# Mutations in a minibinder against a carboxymuconolactone decarboxylase-like protein

The target is a carboxymuconolactone decarboxylase-like domain-containing protein from Bacteroidota.

Target sequence: MKKERINYQEAPKEIYELMLNIESYLKKCGIDHSLIELIKIRTSQINGCGYCLDMHHKDALKAGEEFKRLYLLPAWEESPVYSEKERIVLNLTEVLTKLSSSSAGVVEEAYQKMSGHYSKTQIAQIVFAICQINSWNRIAITFGNIPGSYEVG

Starting binder: GEQERKNALSRENFRFIADYASRKLSAGEPPVLSDSSAHLLRGMLRQAEREGDLSDPEVRREQERARRLLDELIRQAFQ

Predicted complex (target, then binder):
């Protein structure tokens, strides 16, 4: 059985508290919860974070998300089940998650699409949501957290 | 020894959970906690309960406080 390298009990508590407070902010800031979960799931697919994928699929389904919108998400560009506002955010998610492969022109284009549908405040909130899940993905992958493990008991 | 190290770590986690939950319960009404944050905190609590020696009165006292406050936080945040 694959073993964790670092469990959450062993990690620095102060930094976790800061991250948890960002989660609370994102939940109450007014960005649609369904959209936040799509960001988290798509990012986790790109980064290959099984722990985060398991968690956020469960969270999205509990909140009423359609199973079809989740299993089509890796192919969102070809799938008709997302609104234009959702597709623009999914595009930004791709660009910022694959940042080392994204030119300044690609980032500019993604931003301009966002600015046609979201205020500067909303864009900032969405960017922080993307950054936050990217951080969680890297933490969970490095720590070796096992998909589904935290739901035992 | 190793159990003393596990107790120290578990106590640190119990105190973190209790203090965090206490602050959230005092800050606003209702408290705001994401589903993933609740799952993370419950996982952290359960791991600390498995590793700590709950027959030690200090470990037990801190465990009971952490569990009570976290349960209350989750209850209020998701009511």
């Amino acid at each position: 059985m694959k073993k964790e390298r670092i469990n959450y009990q062993e990690a620095p508590k102060e930094i976790y508290e800061l991250m948890l407070n960002i989660e609370s902010y994102l939940k109450k800031c007014g960005i649609d919860h369904s959209l936040i979960e799509l960001i988290k799931i798509r990012t986790s697919q790109i980064n290959g974070c099984g722990y985060c994928l398991d968690m956020h699929h469960k969270d999205a389904l509990k909140a009423g998300e359609e199973f079809k919108r989740l299993y089509l998400l890796p192919a969102w560009e070809e799938s008709p089940v997302y609104s234009e506002k959702e597709r623009i955010v999914l595009n930004l998610t791709e660009v910022l998650t694959k940042l080392s492969s994204s030119s300044a022109g690609v980032v500019e284009e993604a931003y301009q699409k966002m600015s046609g549908h979201y205020s500067k405040t909303q864009i900032a909130q969405i960017v922080f949501a993307i950054c936050q899940i990217n951080s969680w993905n890297r933490i969970a992958i490095t720590f070796g957290n096992i998909p589904g493990s935290y739901e035992v008991g | 020894g190793e159990q003393e190290r596990k107790n120290a770590l578990s106590r640190e986690n119990f105190r973190f959970i209790a203090d965090y939950a206490s602050r959230k319960l005092s800050a606003g009404e209702p408290p705001v906690l994401s589903d993933s944050s609740a799952h993370l905190l419950r996982g952290m609590l359960r791991q600390a309960e498995r590793e700590g020696d709950l027959s030690d009165p200090e470990v037990r006292r801190e465990q009971e406080r952490a569990r009570r406050l976290l349960d209350e936080l989750i209850r209020q945040a998701f009511q």

All structures and outcomes here are computed predictions, not measurements.

## Helix 1 and helix 2 contacts

The first variant, R23K with K24R and F78Y, is predicted to bind worse than the starting design. Binder positions 23 and 24, on helix 1, keep their salt bridge to target E17 and hydrogen bond to target S24, while position 78 loses a marginal contact. Elsewhere, binder D35 loses its salt bridge to target K62, for no evident reason.

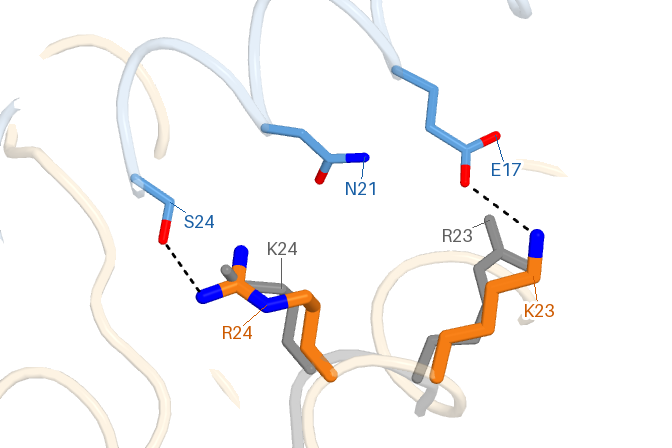
R23K and K24R near target E17, N21 and S24, with old side chains gray, new ones orange and target residues blue. Dashes in these pictures mark polar contacts in a single prediction; a bond that most other predictions lack is treated as absent in the text.

S10T with H39R is predicted to be beneficial. On helix 2, H39 packs against target Y150; the longer, positively charged arginine keeps that contact and forms salt bridges with target D59 and E151. This plausibly outweighs the hydrogen bond to target Q9 lost at binder position 10. The variant becomes the incumbent, the best design so far.

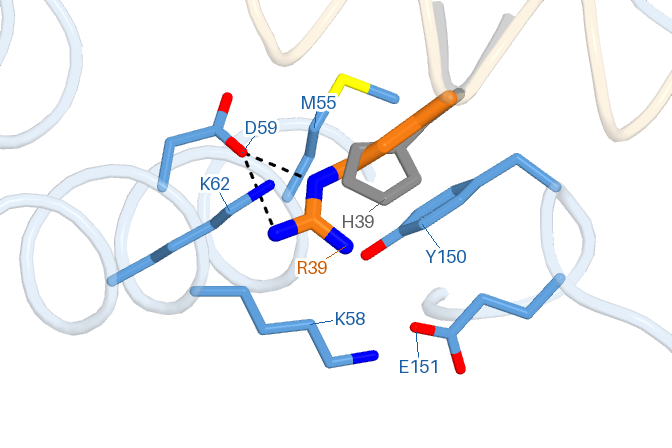
H39R with target D59, Y150 and E151.

Combining K24E, S34R and R46Q makes binding far less likely, by the model. Glutamate at 24 loses the hydrogen bond to target S24. The loop arginine at 34 pairs with target E23 and E37 but approaches the like charge of target K40, and binder Q46 packs on target V152. The new salt bridges apparently cannot cover the costs, and the incumbent stands.

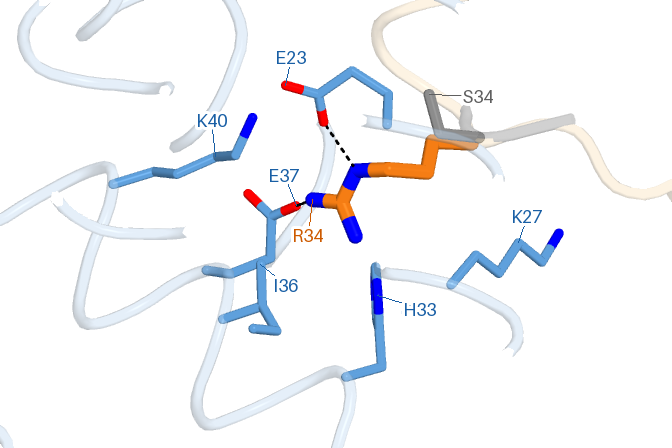
S34R with target E23, K27, E37 and K40.

R39E with G43M is predicted to bind worse. Reversing the charge at 39 removes the salt bridges and puts a carboxylate beside target E151, a likely source of repulsion. Further along helix 2, methionine packs on target Y8 but loses the glycine's backbone hydrogen bond to target Q9.

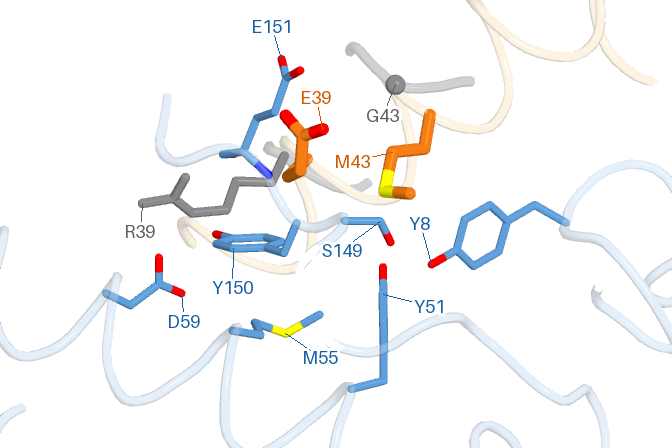
R39E and G43M with target Y8, D59, Y150 and E151.

The prediction for L9M with L40V is deleterious. Binder L40 packs among target Y8, Y16, Y51 and M55, whereas the shorter valine reaches only M55 and may underfill this hydrophobic patch. Position 9 shifts its packing from target E10 to Q9.

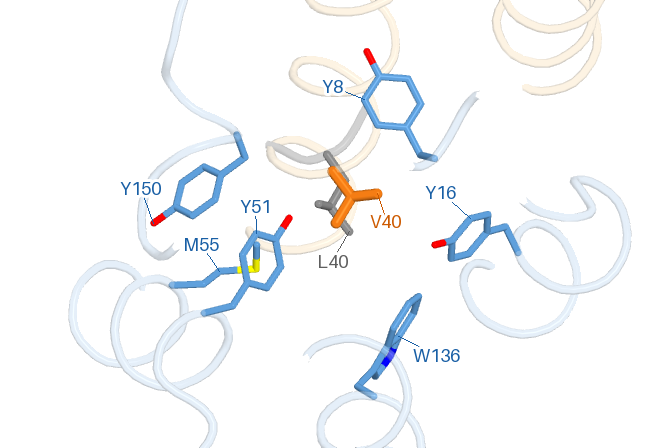
L40V with target Y8, Y16, Y51 and M55.

## Helix 1, the loop and the start of helix 2

F16Y with L33I is predicted to bind far worse, and the model cannot place the binder reliably. In the incumbent, F16 lies against target K13, Y16, E17 and L20, while the backbone of L33 hydrogen-bonds to target K27. The added hydroxyl may not fit, or a β-branched residue may disturb the loop.

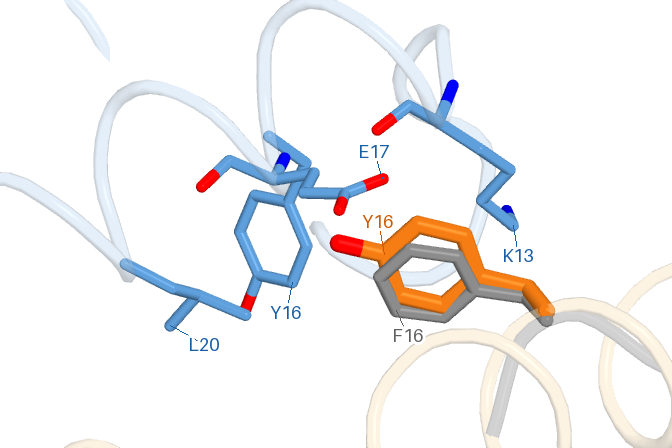
F16Y, overlaid on the incumbent's pose, with target K13, Y16, E17 and L20.

K24S with D35Y is also far less likely to bind, by the model. Serine seems too short to keep the lysine's hydrogen bond to target S24. Tyrosine at the start of helix 2 packs on target D59 and K62, but lacks the charge that pairs aspartate with K62.

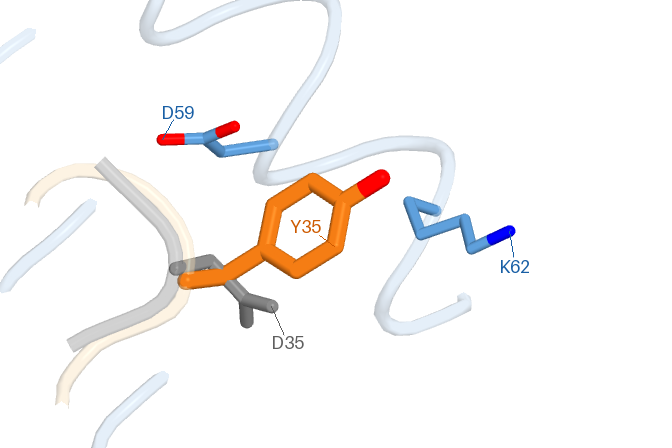
D35Y with target D59 and K62.

For K24H with R50E, the model predicts worse binding. Histidine hydrogen-bonds to target N21 in place of S24, and position 50 only grazes target V152 before and after. The acidic residue could suit the surroundings of target E151 poorly, but no contact shows this.

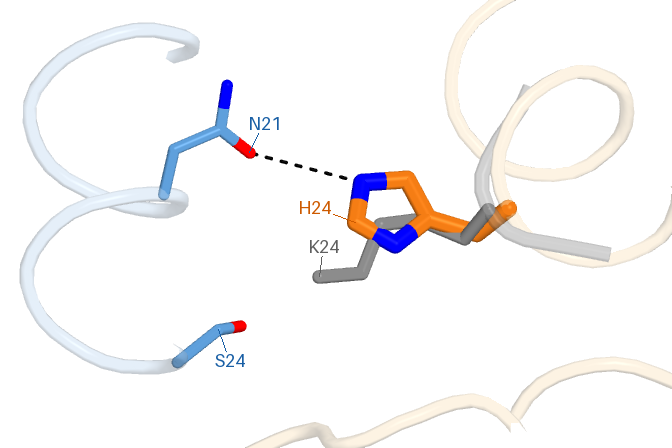
K24H with target N21 and S24.

F16M with R39V is predicted to be strongly deleterious and yields no dependable complex. Methionine replaces the flat ring lying along target K13 to L20, and valine cannot form salt bridges with target D59 and E151. Either loss could be responsible.

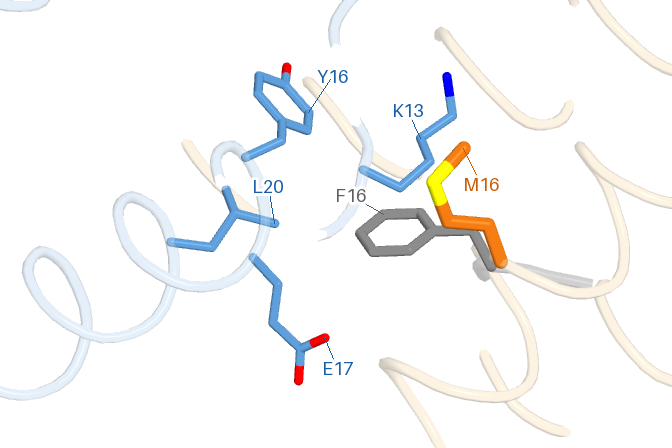
F16M, overlaid on the incumbent's pose, with target K13, Y16, E17 and L20.

R5G with V32I is predicted to bind worse. Isoleucine reproduces the loop valine's packing on target S24, K27 and K28 and its backbone hydrogen bond to S24. Suspicion therefore falls on glycine, which removes a salt bridge to target E10 and may loosen helix 1.

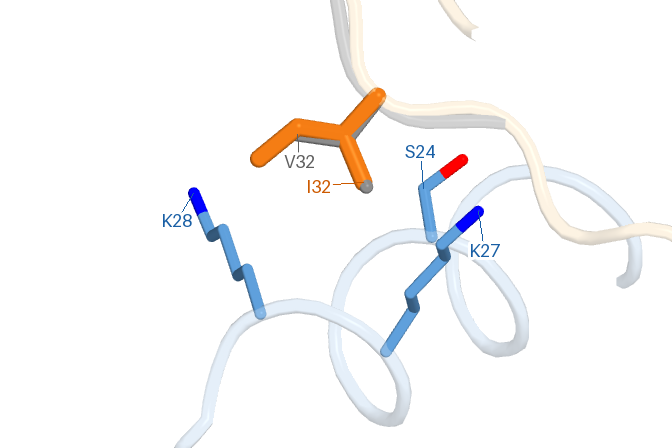
V32I with target S24, K27 and K28.

Y20L with S37N makes binding far less likely in the model, which settles on no clear arrangement. Binder Y20 packs on target E17 and L20 and hydrogen-bonds to N21; leucine offers neither ring nor hydroxyl. Binder S37 sits just within reach of target L20 and E23, where asparagine might crowd the interface.

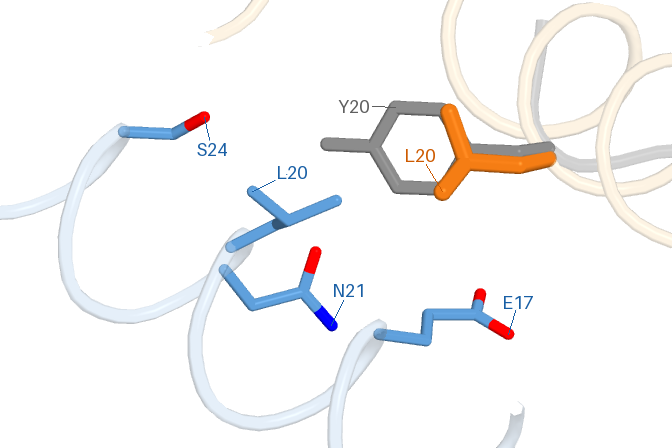
Y20L with target E17, L20 and N21.

## The hydrophobic center and its edges

L40F, M44N and F78D together are predicted to be neutral, so the incumbent stays. Phenylalanine at 40 keeps only the leucine's packing on target Y16, while position 44 moves from target Q9 and Y16 to Y8. Position 78 gives up a faint contact with target K27. Binder E51 gains a hydrogen bond to target Q9, but the contacts do not clearly explain why the losses are tolerated.

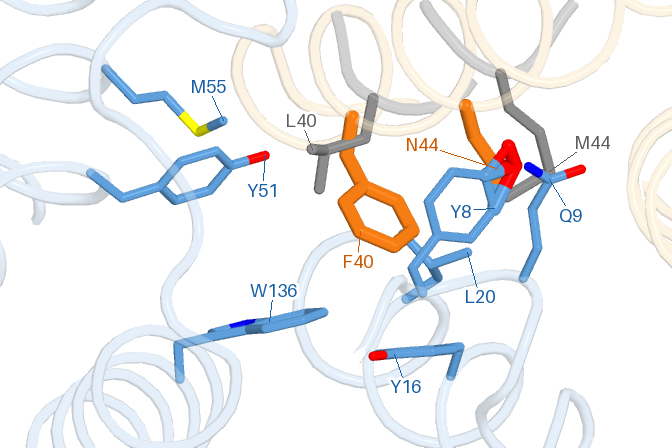
L40F and M44N with target Y8, Q9, Y16 and M55.

Y20F with S34A is predicted to bind better and becomes the incumbent. Phenylalanine preserves the packing on target E17 and L20, and binder K24 takes over hydrogen bonding to target N21. Alanine, like serine, only brushes target E23 and K27. Set beside Y20L, this suggests that the ring matters more than the hydroxyl.

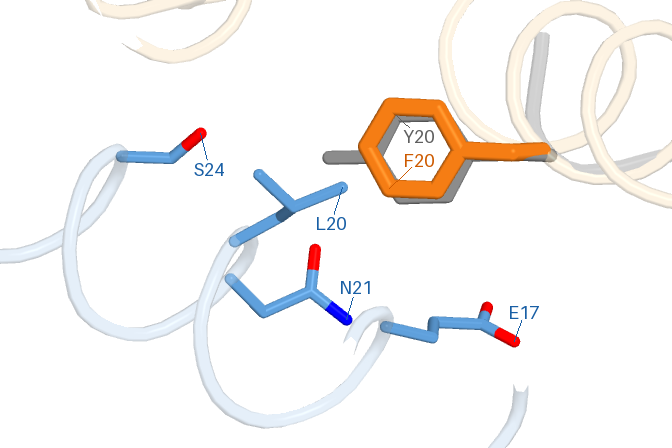
Y20F with target E17, L20 and N21.

The combination F16I, R50L and F78L is predicted to bind far worse, with no reliable placement. Isoleucine removes the ring resting on target K13 and E17. Binder R50 now hydrogen-bonds to the backbone of target V152, which a leucine side chain cannot do, while F78 has little contact to lose.

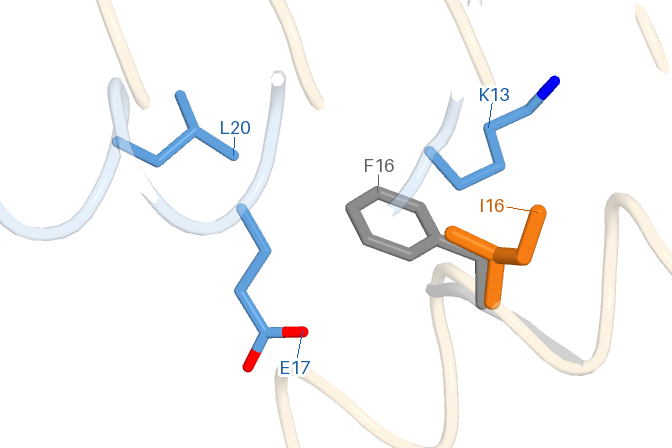
F16I, overlaid on the incumbent's pose, with target K13, E17 and L20.

N13T with V32A leaves predicted binding about the same and is not carried forward. On helix 1, threonine still hydrogen-bonds to target Q9, though no longer to K13. Alanine loses packing on target S24 but retains the backbone hydrogen bond and the contacts with K27 and K28, suggesting that side-chain size matters little here.

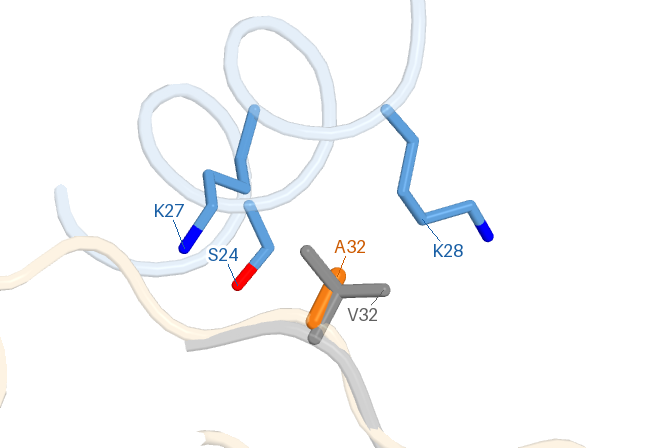
V32A with target S24, K27 and K28.

By the model, F16T with K24F is far less likely to bind, and its position on the target is uncertain. Threonine offers much less packing surface than F16, and phenylalanine cannot supply the hydrogen bonds from K24 to target N21 and S24. Every replacement of F16 has accompanied a loss of reliable placement, although always alongside other mutations.

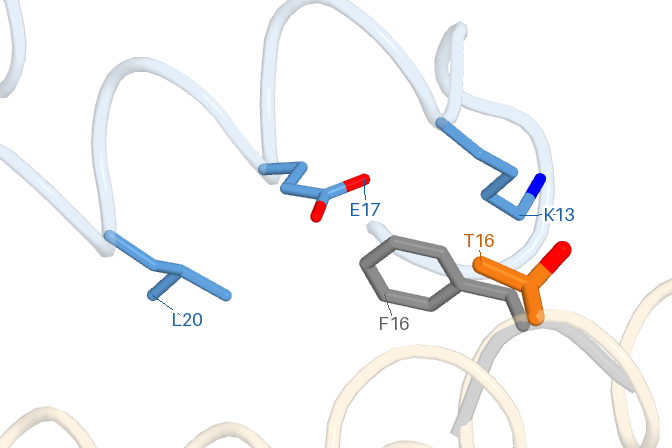
F16T, overlaid on the incumbent's pose, with target K13, E17 and L20.

D35N, R39L and L41A together are predicted to be strongly deleterious, again without a well-defined complex. The first two remove the charges that pair with target K62, D59 and E151, and alanine shortens the side chain packing on target L20. Helix 2 probably loses both electrostatic and hydrophobic support.

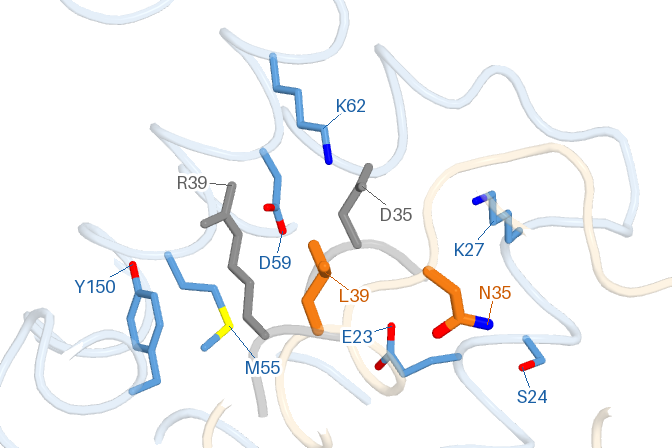
D35N and R39L, overlaid on the incumbent's pose, with target D59, K62 and Y150.

T10S, N13T and L40I together are predicted to bind better, and all are kept. The restored serine hydrogen-bonds to target Q9, as does binder T13. Isoleucine keeps the packing on target M55 and W136 and exchanges Y51 for Y8. Binder R46 also gains a hydrogen bond to the backbone of target Y150. Since N13T appeared earlier in a neutral variant, the other mutations may contribute more, but none is isolated.

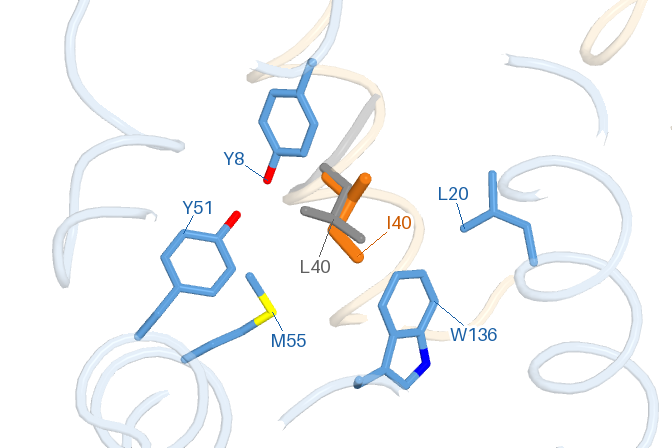
L40I with target Y8, Y51, M55 and W136.

## The complete interface

This last variant is the best overall. It carries N13T, Y20F, S34A, H39R and L40I relative to the start and is predicted to bind far better, with a confidently modelled interface.

Final binder: GEQERKNALSRETFRFIADFASRKLSAGEPPVLADSSARILRGMLRQAEREGDLSDPEVRREQERARRLLDELIRQAFQ

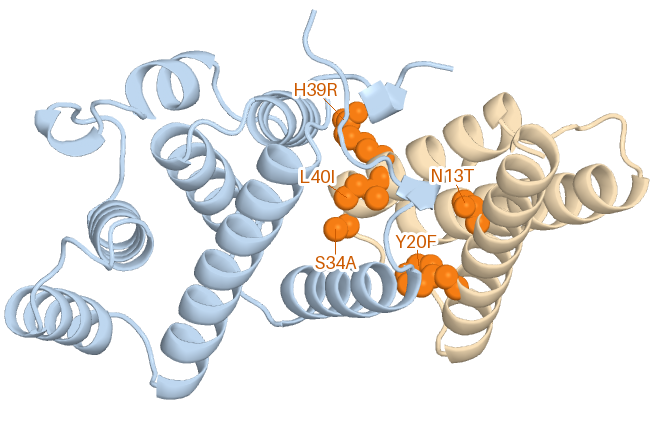
The final complex, with the target pale blue, the binder pale orange and side chains that differ from the start as orange spheres.

Because mutations arrive in groups, each preference is an inference. On binder helix 1, the predictions favor phenylalanine at 16 and an aromatic ring at 20, lying along target K13, E17 and L20. They also favor small hydroxyl residues at 10 and 13 for target Q9, and lysine at 24 for target S24. The loop binds target S24 and K27 partly through its backbone and appears to tolerate a small side chain at 32.

On helix 2, the predictions favor complementary charges: aspartate at 35 for target K62, and arginine at 39 for target D59 and E151. Position 40 suits a hydrophobic residue larger than valine, with isoleucine against target Y8, M55 and W136 in the best design. Binder L41 and M44 extend that packing, and R46 and R50 hydrogen-bond to the target backbone at Y150 and V152.

The predictions argue against replacing F16 or K24, even conservatively, losing the ring at 20, removing the charge at 35, or making position 39 acidic or aliphatic.